Design review of an antibody Fv against RsfS

The target was the bacterial ribosomal silencing factor RsfS: MQGTELQQFVIDKLEDSKAQDIVSIDVRGKSNITDCMVICTGTSNRHLMSVAHNLVDDCREAGIMPLGVEGQGISDWIIVDLGELMVHVMQEDSRRMYELEKLWS

The starting Fv, with heavy (HC) and light (LC) chains each numbered sequentially: VH: QVQLVQSGAEVKKPGASVKVSCKASGYTSLLDLYNWMRQAPGQGLEWMGWILYVYGKTTYADKFQGRVTFTLDTSISTAYMELSRLRSDDTAVYYCARQNPYGPIPMEYWGQGTLVTVSS VL: DVVMTQSPLSLPVTLGQPASISCRSSQSLVAPSGRNYLHWYLQKPGQSPQLLIYLASNRYSGVPDRFSGSGSGTDFTLKISRVEAEDVGVYYCMQSRQIPFTFGQGTKLEIK

Folding the sequences together gives this model.
Amino acid sequence: MQGTELQQFVIDKLEDSKAQDIVSIDVRGKSNITDCMVICTGTSNRHLMSVAHNLVDDCREAGIMPLGVEGQGISDWIIVDLGELMVHVMQEDSRRMYELEKLWS
Amino acid sequence: QVQLVQSGAEVKKPGASVKVSCKASGYTSLLDLYNWMRQAPGQGLEWMGWILYVYGKTTYADKFQGRVTFTLDTSISTAYMELSRLRSDDTAVYYCARQNPYGPIPMEYWGQGTLVTVSS
Amino acid sequence: DVVMTQSPLSLPVTLGQPASISCRSSQSLVAPSGRNYLHWYLQKPGQSPQLLIYLASNRYSGVPDRFSGSGSGTDFTLKISRVEAEDVGVYYCMQSRQIPFTFGQGTKLEIK
């Protein structure tokens, strides 16, 4: 599973976990780190961890092995690195402060 | 163990530019934020802005917008701050500080500081 | 910008006695999560700042338990239960609720 299929899979799983304001940004040719950013908002540290944990589990069940997860614990920002797709799970304040989606808009 | 080592003290004339380096050792994360602060002699701390390692996104405090540039060389784990059109009131110790990748984001690791003296 | 106001600016203390430093912000530092984005740093003479307390009340790793932070919203306090010689330096509160990050003016703690 890759490309647009992977993006839709990830978006669906984030929606299942009640992540808010999900945005997908194609950065192919603009970033050398990944092809796509998916950014979403969680409402608490516990919700961020649940969203990230569920996404990792769902990826593994689908045969998609995450390259890494960063920001676990008492964090306002978790990254799930899927290689071609990078998922940012952020509290609203952190998302507003760092403005990742505006970098490419 | 994270350590930040900054370049040495510099003496500059008004109108010149200075580029301060900040080399990180230890673990590097996509969430790393390299903050830059300065402290004029006998004064408090002033935040100048940051660069986010992932994607190289810069944010500058309004006071420095147009005079300061932050860059990264990820191949040598080094952040840079360049301040142009120097004035005598830019004389200060300049600090880099790296934020904990696990937020909620205090500046956890600080460089030793770089004294920049601007005199005619 | 959020203005951070510290009191006192100079704090002479006898060894072994308690010390207390106040920090007030011009805007609330409470996020919807309930967290207070207020932090305390110590700058010892000739050194760079070091983190003492984060999120108002959490001691950073390696910080002695004689340091404690409290407060919420706009009013915060750093306390040292028994001042030691190594506690000499300038204490800064700093807010990370919004950019630009801003520091208090500093409180210089000295042994008298």

All structures and binding effects described here come from computation, not from experiment.

Round 1 made the edit HC G103T in CDR-H3, where the glycine had no lasting contact with the target. This was predicted to boost binding, and the variant became the parent sequence. The threonine only grazed target I74. Elsewhere, HC Y55 reached target I33, LC S33 and LC R35 formed hydrogen bonds to target D93 and N45 respectively, and LC R97 lost its salt bridge to D93. Replacing a flexible glycine may have helped by changing how the loop sat.

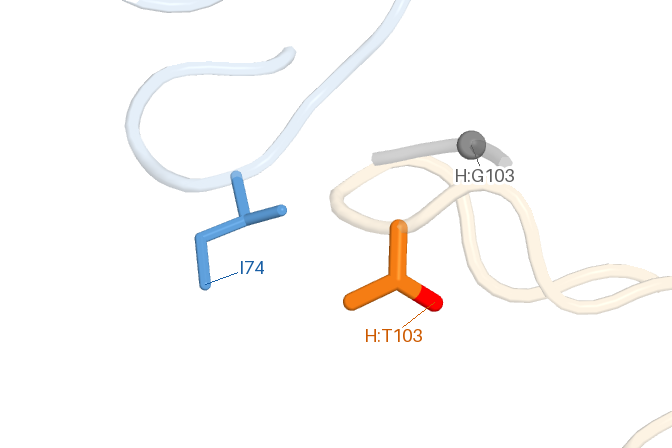
HC G103T beside target I74, with the old residue in gray, the new in orange and the target in blue. Here and below, any dashes link polar atoms that lie close in one sampled model; the text follows the consensus of the predictions, so the two can differ.

Round 2 combined HC L33V, Y55E and Y102S. HC L33 had rested on target Y98, and HC Y102 on target G71. HC Y55 had lain against target I33, M37, L103 and W104 while hydrogen-bonding to H88. The variant was expected to be a weaker binder and was dropped. The glutamate bonded to target S31 but lost M37 and H88, the valine hardly reached Y98, and the serine stayed on G71. A charge in a largely hydrophobic pocket was a plausible cause, though the edits were not separated here.

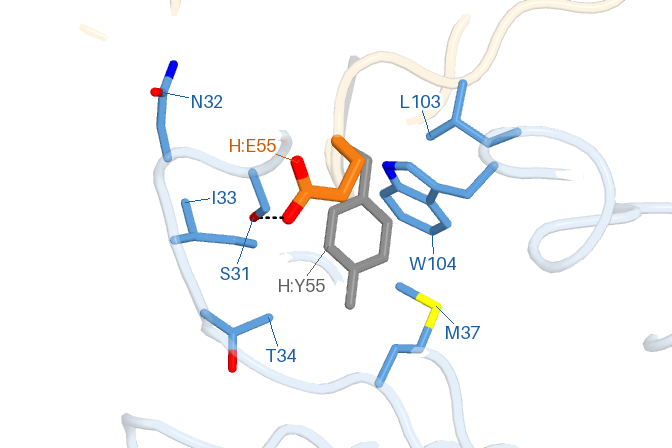
HC Y55E among target S31, I33, M37, L103 and W104.

Round 3 tried LC S33K in CDR-L1, replacing a serine that hydrogen-bonded to target D93. The edit was predicted to diminish binding and was not kept. Rather than pairing with the aspartate, the lysine bonded to the backbone of target T43, while HC Y55 lost target L103 and LC R35 lost target N45. A short polar side chain probably matched the distance to D93 better.

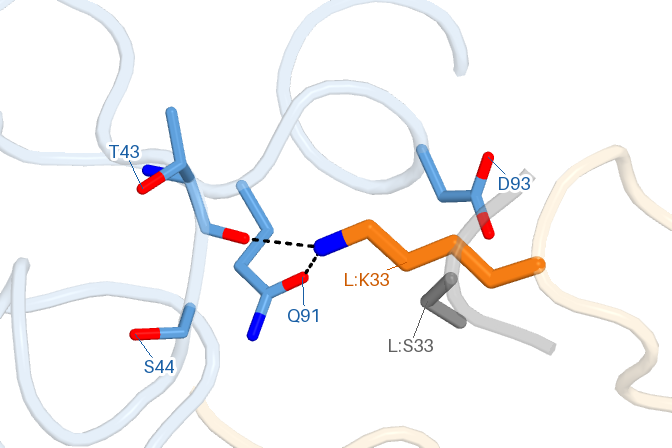
LC S33K with target T43, S44, Q91 and D93.

Round 4 brought together HC K57E, LC Y37H and LC F101P. The lysine had leaned on target E99 and L103, the tyrosine had hydrogen-bonded to D93, and the phenylalanine had covered M97. A weaker binder was expected, so the parent sequence stood. The glutamate formed a salt bridge with target K102, but neither new LC residue held a contact, and HC Y55 slipped off target I33 and W104. The lost aromatic contacts may have outweighed the new charge pairing.

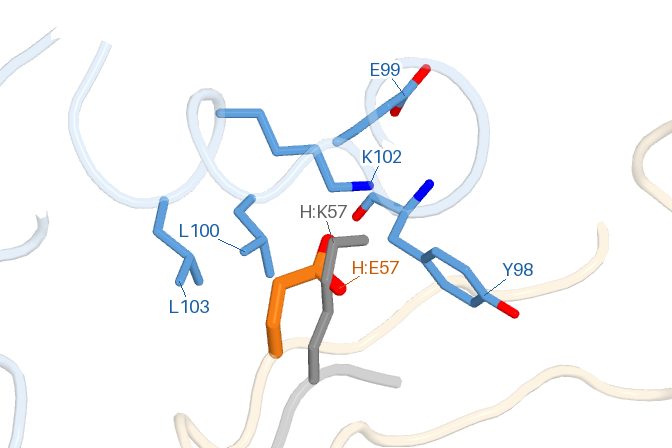
HC K57E near target E99, K102 and L103.

In round 5, LC A31L replaced an alanine that only brushed target D93. Binding was predicted to diminish, and the alanine stayed. The leucine pressed against D93, and LC R35 lost its bond to target N45. A bulky hydrocarbon was probably a poor neighbor for a carboxylate, which prefers water or hydrogen-bond donors.

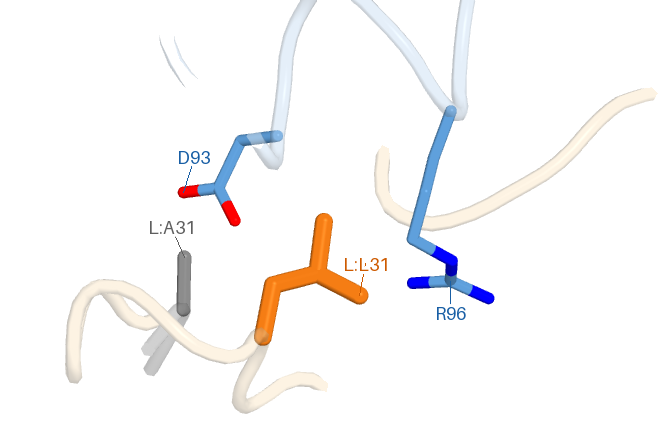
LC A31L beside target D93 and R96.

Round 6 tested HC Y102S alone, removing the ring that lay on target G71. This edit was predicted to boost binding and entered the parent sequence. The serine's backbone hydrogen-bonded to target S75 and to the backbone of D76, and HC Y55 gained target M86. Bonds from HC Q99 to target Y98 and from LC R35 to target N45 were lost. The smaller residue likely let the main chains approach each other, which suggests that the other edits caused the setback in round 2.

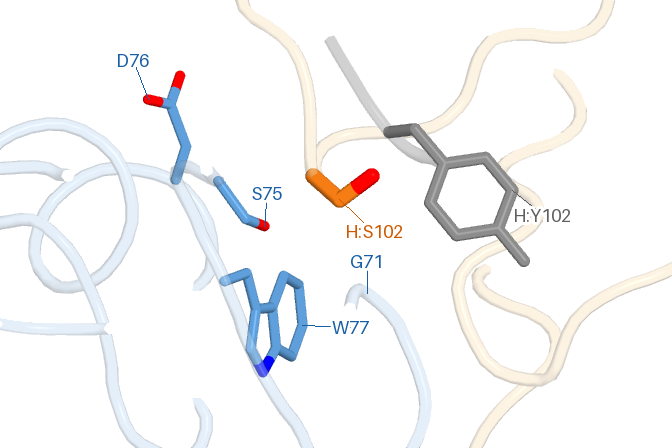
HC Y102S with target G71, S75, D76 and W77, the old binder overlaid on the new pose.

Round 7 changed the adjacent residue with HC P101A, where the proline had sat against target W77 and Y98. The result was expected to be a stronger binder and was carried forward. Alanine kept both contacts, while HC V54 met target W77, HC Y55 met target L100, and HC K57 bonded to the backbone of target Y98. Releasing the proline's constraint may have let neighboring CDR-H2 settle closer.

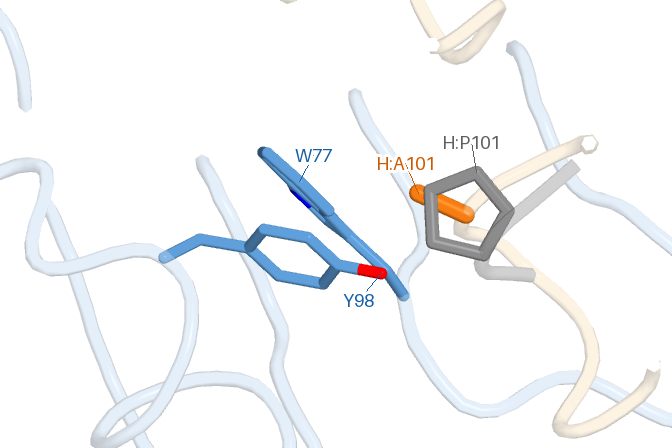
HC P101A against target W77 and Y98.

Round 8 returned to the alanine at the edge of target D93 with LC A31T. Predicted binding was about the same, and the edit was set aside. The threonine hydrogen-bonded to D93, but LC S33 lost its backbone bond to that residue and LC P32 left target E92. The gain and losses apparently canceled.

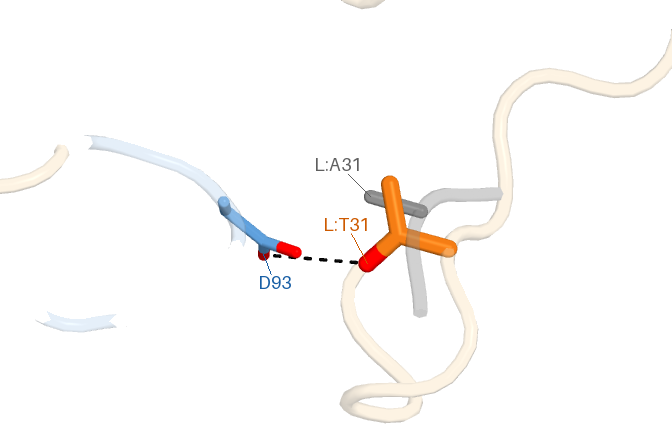
LC A31T beside target D93.

Round 9 combined HC L31P, LC P32K and LC R97Y. The leucine had touched target E70, W77 and I79, the proline E92, and the arginine, faintly, M97. With little change in predicted binding, the parent sequence was retained. The new proline kept W77 and I79, the lysine made a salt bridge with E92, and the tyrosine's backbone bonded to target R96. Losses elsewhere, including the bonds from HC S29 to target E70 and HC K57 to target Y98, may have offset the gains.

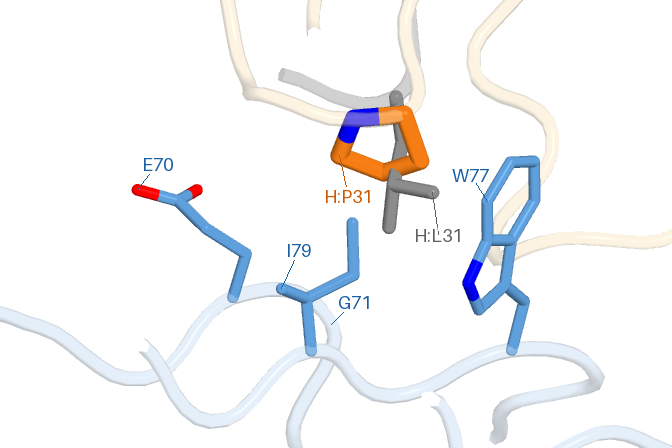
HC L31P with target E70, G71, W77 and I79.

In round 10, HC V54I enlarged a valine that rested on target W77. The variant was expected to bind about as well and was not adopted. Isoleucine traded W77 for glancing contacts with target I79, M86 and H88, while HC Y55 lost M86. The added bulk seemed merely to redistribute the packing.

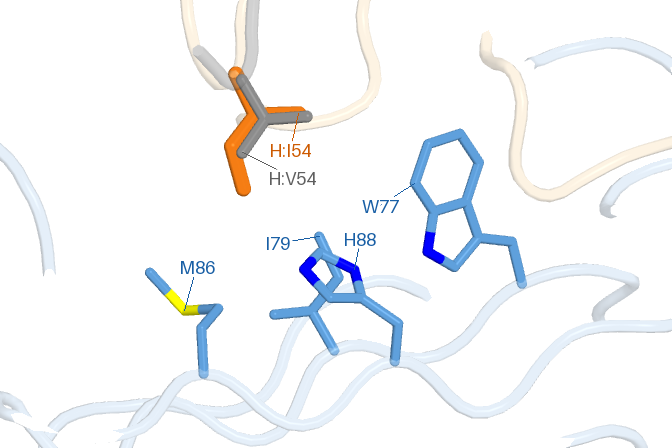
HC V54I among target W77, I79, M86 and H88.

Round 11 made HC Y27R, HC Y55F and LC S33G. HC Y27 had skimmed target E70, HC Y55 had filled its pocket and bonded to target H88, and LC S33 had bonded to target D93. Together the edits were predicted to diminish binding, and none was kept. Phenylalanine preserved most of the packing but lost target L103 and the H88 bond, and neither the arginine nor the glycine held a contact. The missing hydroxyls at HC 55 and LC 33 were plausible causes, but their effects could not be separated.

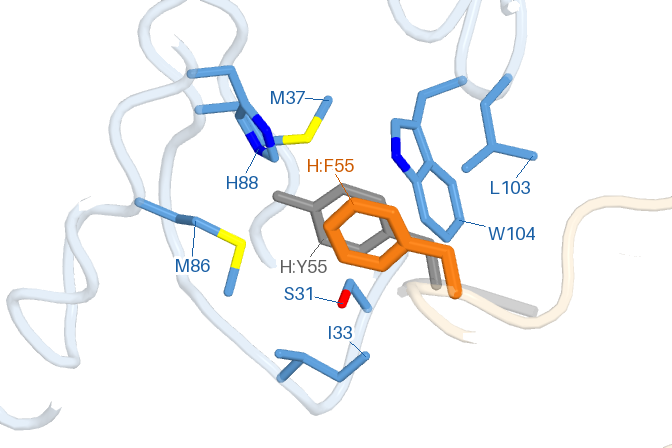
HC Y55F among target I33, M37, M86, H88, L103 and W104.

Round 12 changed only that pocket tyrosine, with HC Y55H. This variant was expected to be a weaker binder, so the tyrosine remained. Histidine bonded to target S31 and kept M37 and W104, but gave up I33, M86, H88, L100 and L103. Its smaller, more polar ring probably could not both fill the pocket and reach H88.

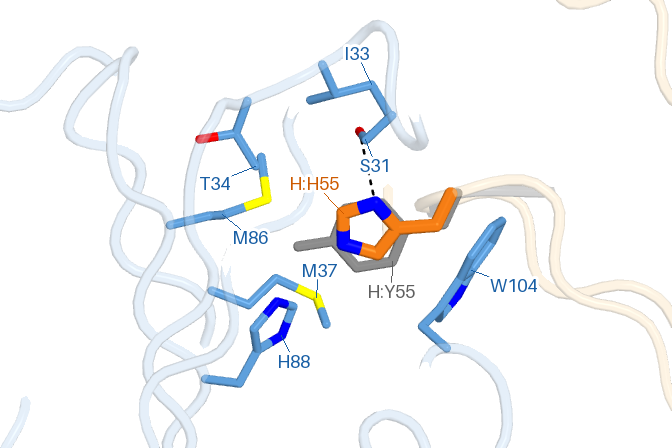
HC Y55H with target S31, M37, M86, H88 and W104.

Round 13 introduced HC P104R at a proline in marginal contact with target D76. Predicted binding hardly moved, and the parent sequence was unchanged. The arginine only skirted target I74 and D76, although HC S102 picked up target W77. Without a salt bridge, the added charge seemed to offer little.

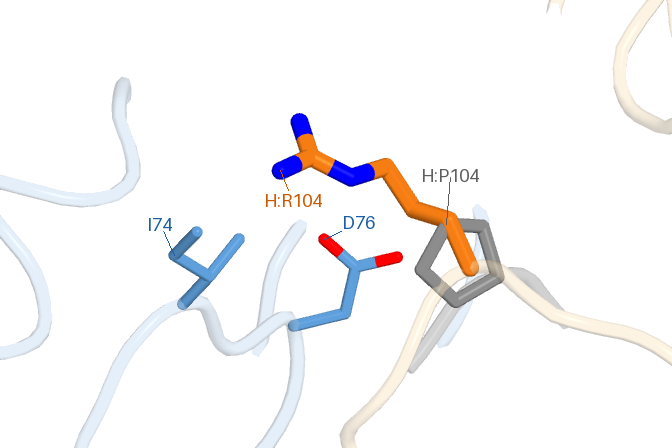
HC P104R near target I74 and D76.

In round 14, LC A31G removed the methyl group from the alanine bordering target D93. The edit was predicted to be roughly neutral and was left out. Glycine touched D93 just as lightly, and LC P32 came to rest on it, suggesting that the methyl contributed little.

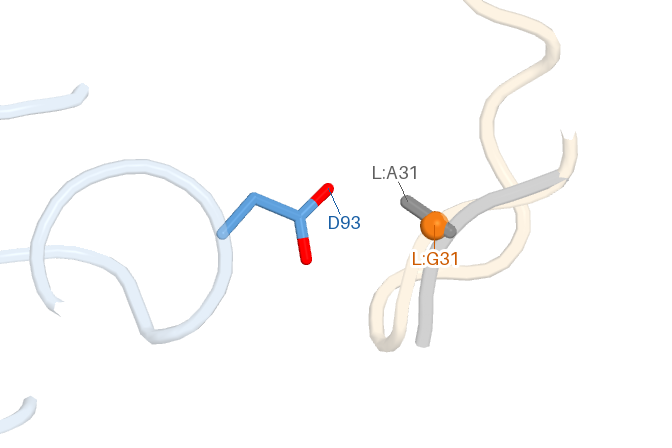
LC A31G beside target D93.

Round 15 combined HC Y53R, LC R97V and LC I99T. The tyrosine had no stable target contact, and both LC residues had only grazed target M97. The set was predicted to boost binding and was adopted. The valine's backbone bonded to target R96, the threonine still grazed M97, and the new arginine made no lasting contact. In CDR-L1, LC A31 settled on target D93, LC R35 formed a salt bridge with it, and LC P32 met target R96. Closer seating of the LC may explain the gain, but no single edit can be credited.

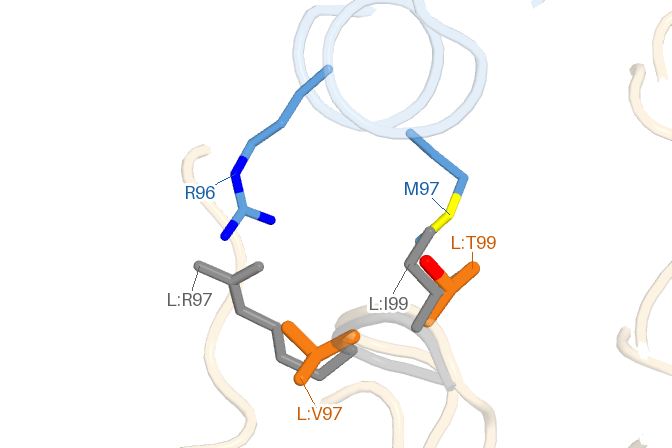
LC R97V and LC I99T with target R96 and M97.

The best design carried HC Y53R, P101A, Y102S and G103T with LC R97V and I99T. It had a confidently modeled interface and was expected to be a far stronger binder than the start: VH: QVQLVQSGAEVKKPGASVKVSCKASGYTSLLDLYNWMRQAPGQGLEWMGWILRVYGKTTYADKFQGRVTFTLDTSISTAYMELSRLRSDDTAVYYCARQNASTPIPMEYWGQGTLVTVSS VL: DVVMTQSPLSLPVTLGQPASISCRSSQSLVAPSGRNYLHWYLQKPGQSPQLLIYLASNRYSGVPDRFSGSGSGTDFTLKISRVEAEDVGVYYCMQSVQTPFTFGQGTKLEIK

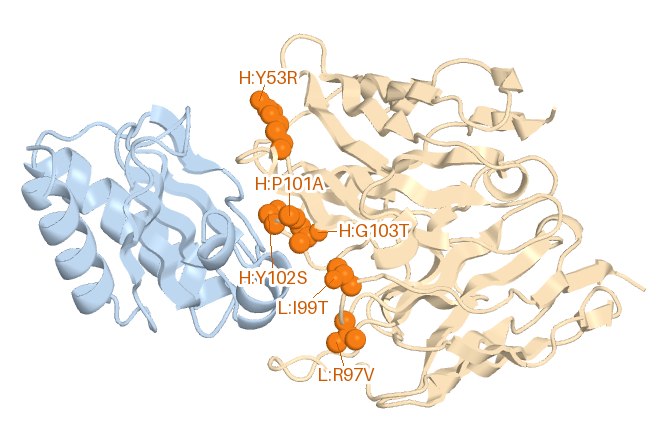
The final complex, with the target in pale blue, the binder in pale orange and side chains that differ from the start as orange spheres.

For this target, the predictions favored a tyrosine at HC 55, filling the pocket of target M37, L100, L103 and W104 and hydrogen-bonding to H88. Hydrophobic side chains at HC 31, 33, 50, 52 and 54 and LC 101 covered target W77, I79, M97 and Y98. In CDR-H3, the predictions favored alanine, serine and threonine at HC 101 to 103, with the backbone meeting target S75 and D76. Target D93 was best served by polar partners: serine at LC 33, arginine at LC 35 and tyrosine at LC 37, with a small residue at LC 31. The predictions argued against a smaller polar residue at HC 55, a long side chain at LC 33, a bulky hydrophobic one at LC 31 and, less certainly, removing the aromatics at LC 37 and 101.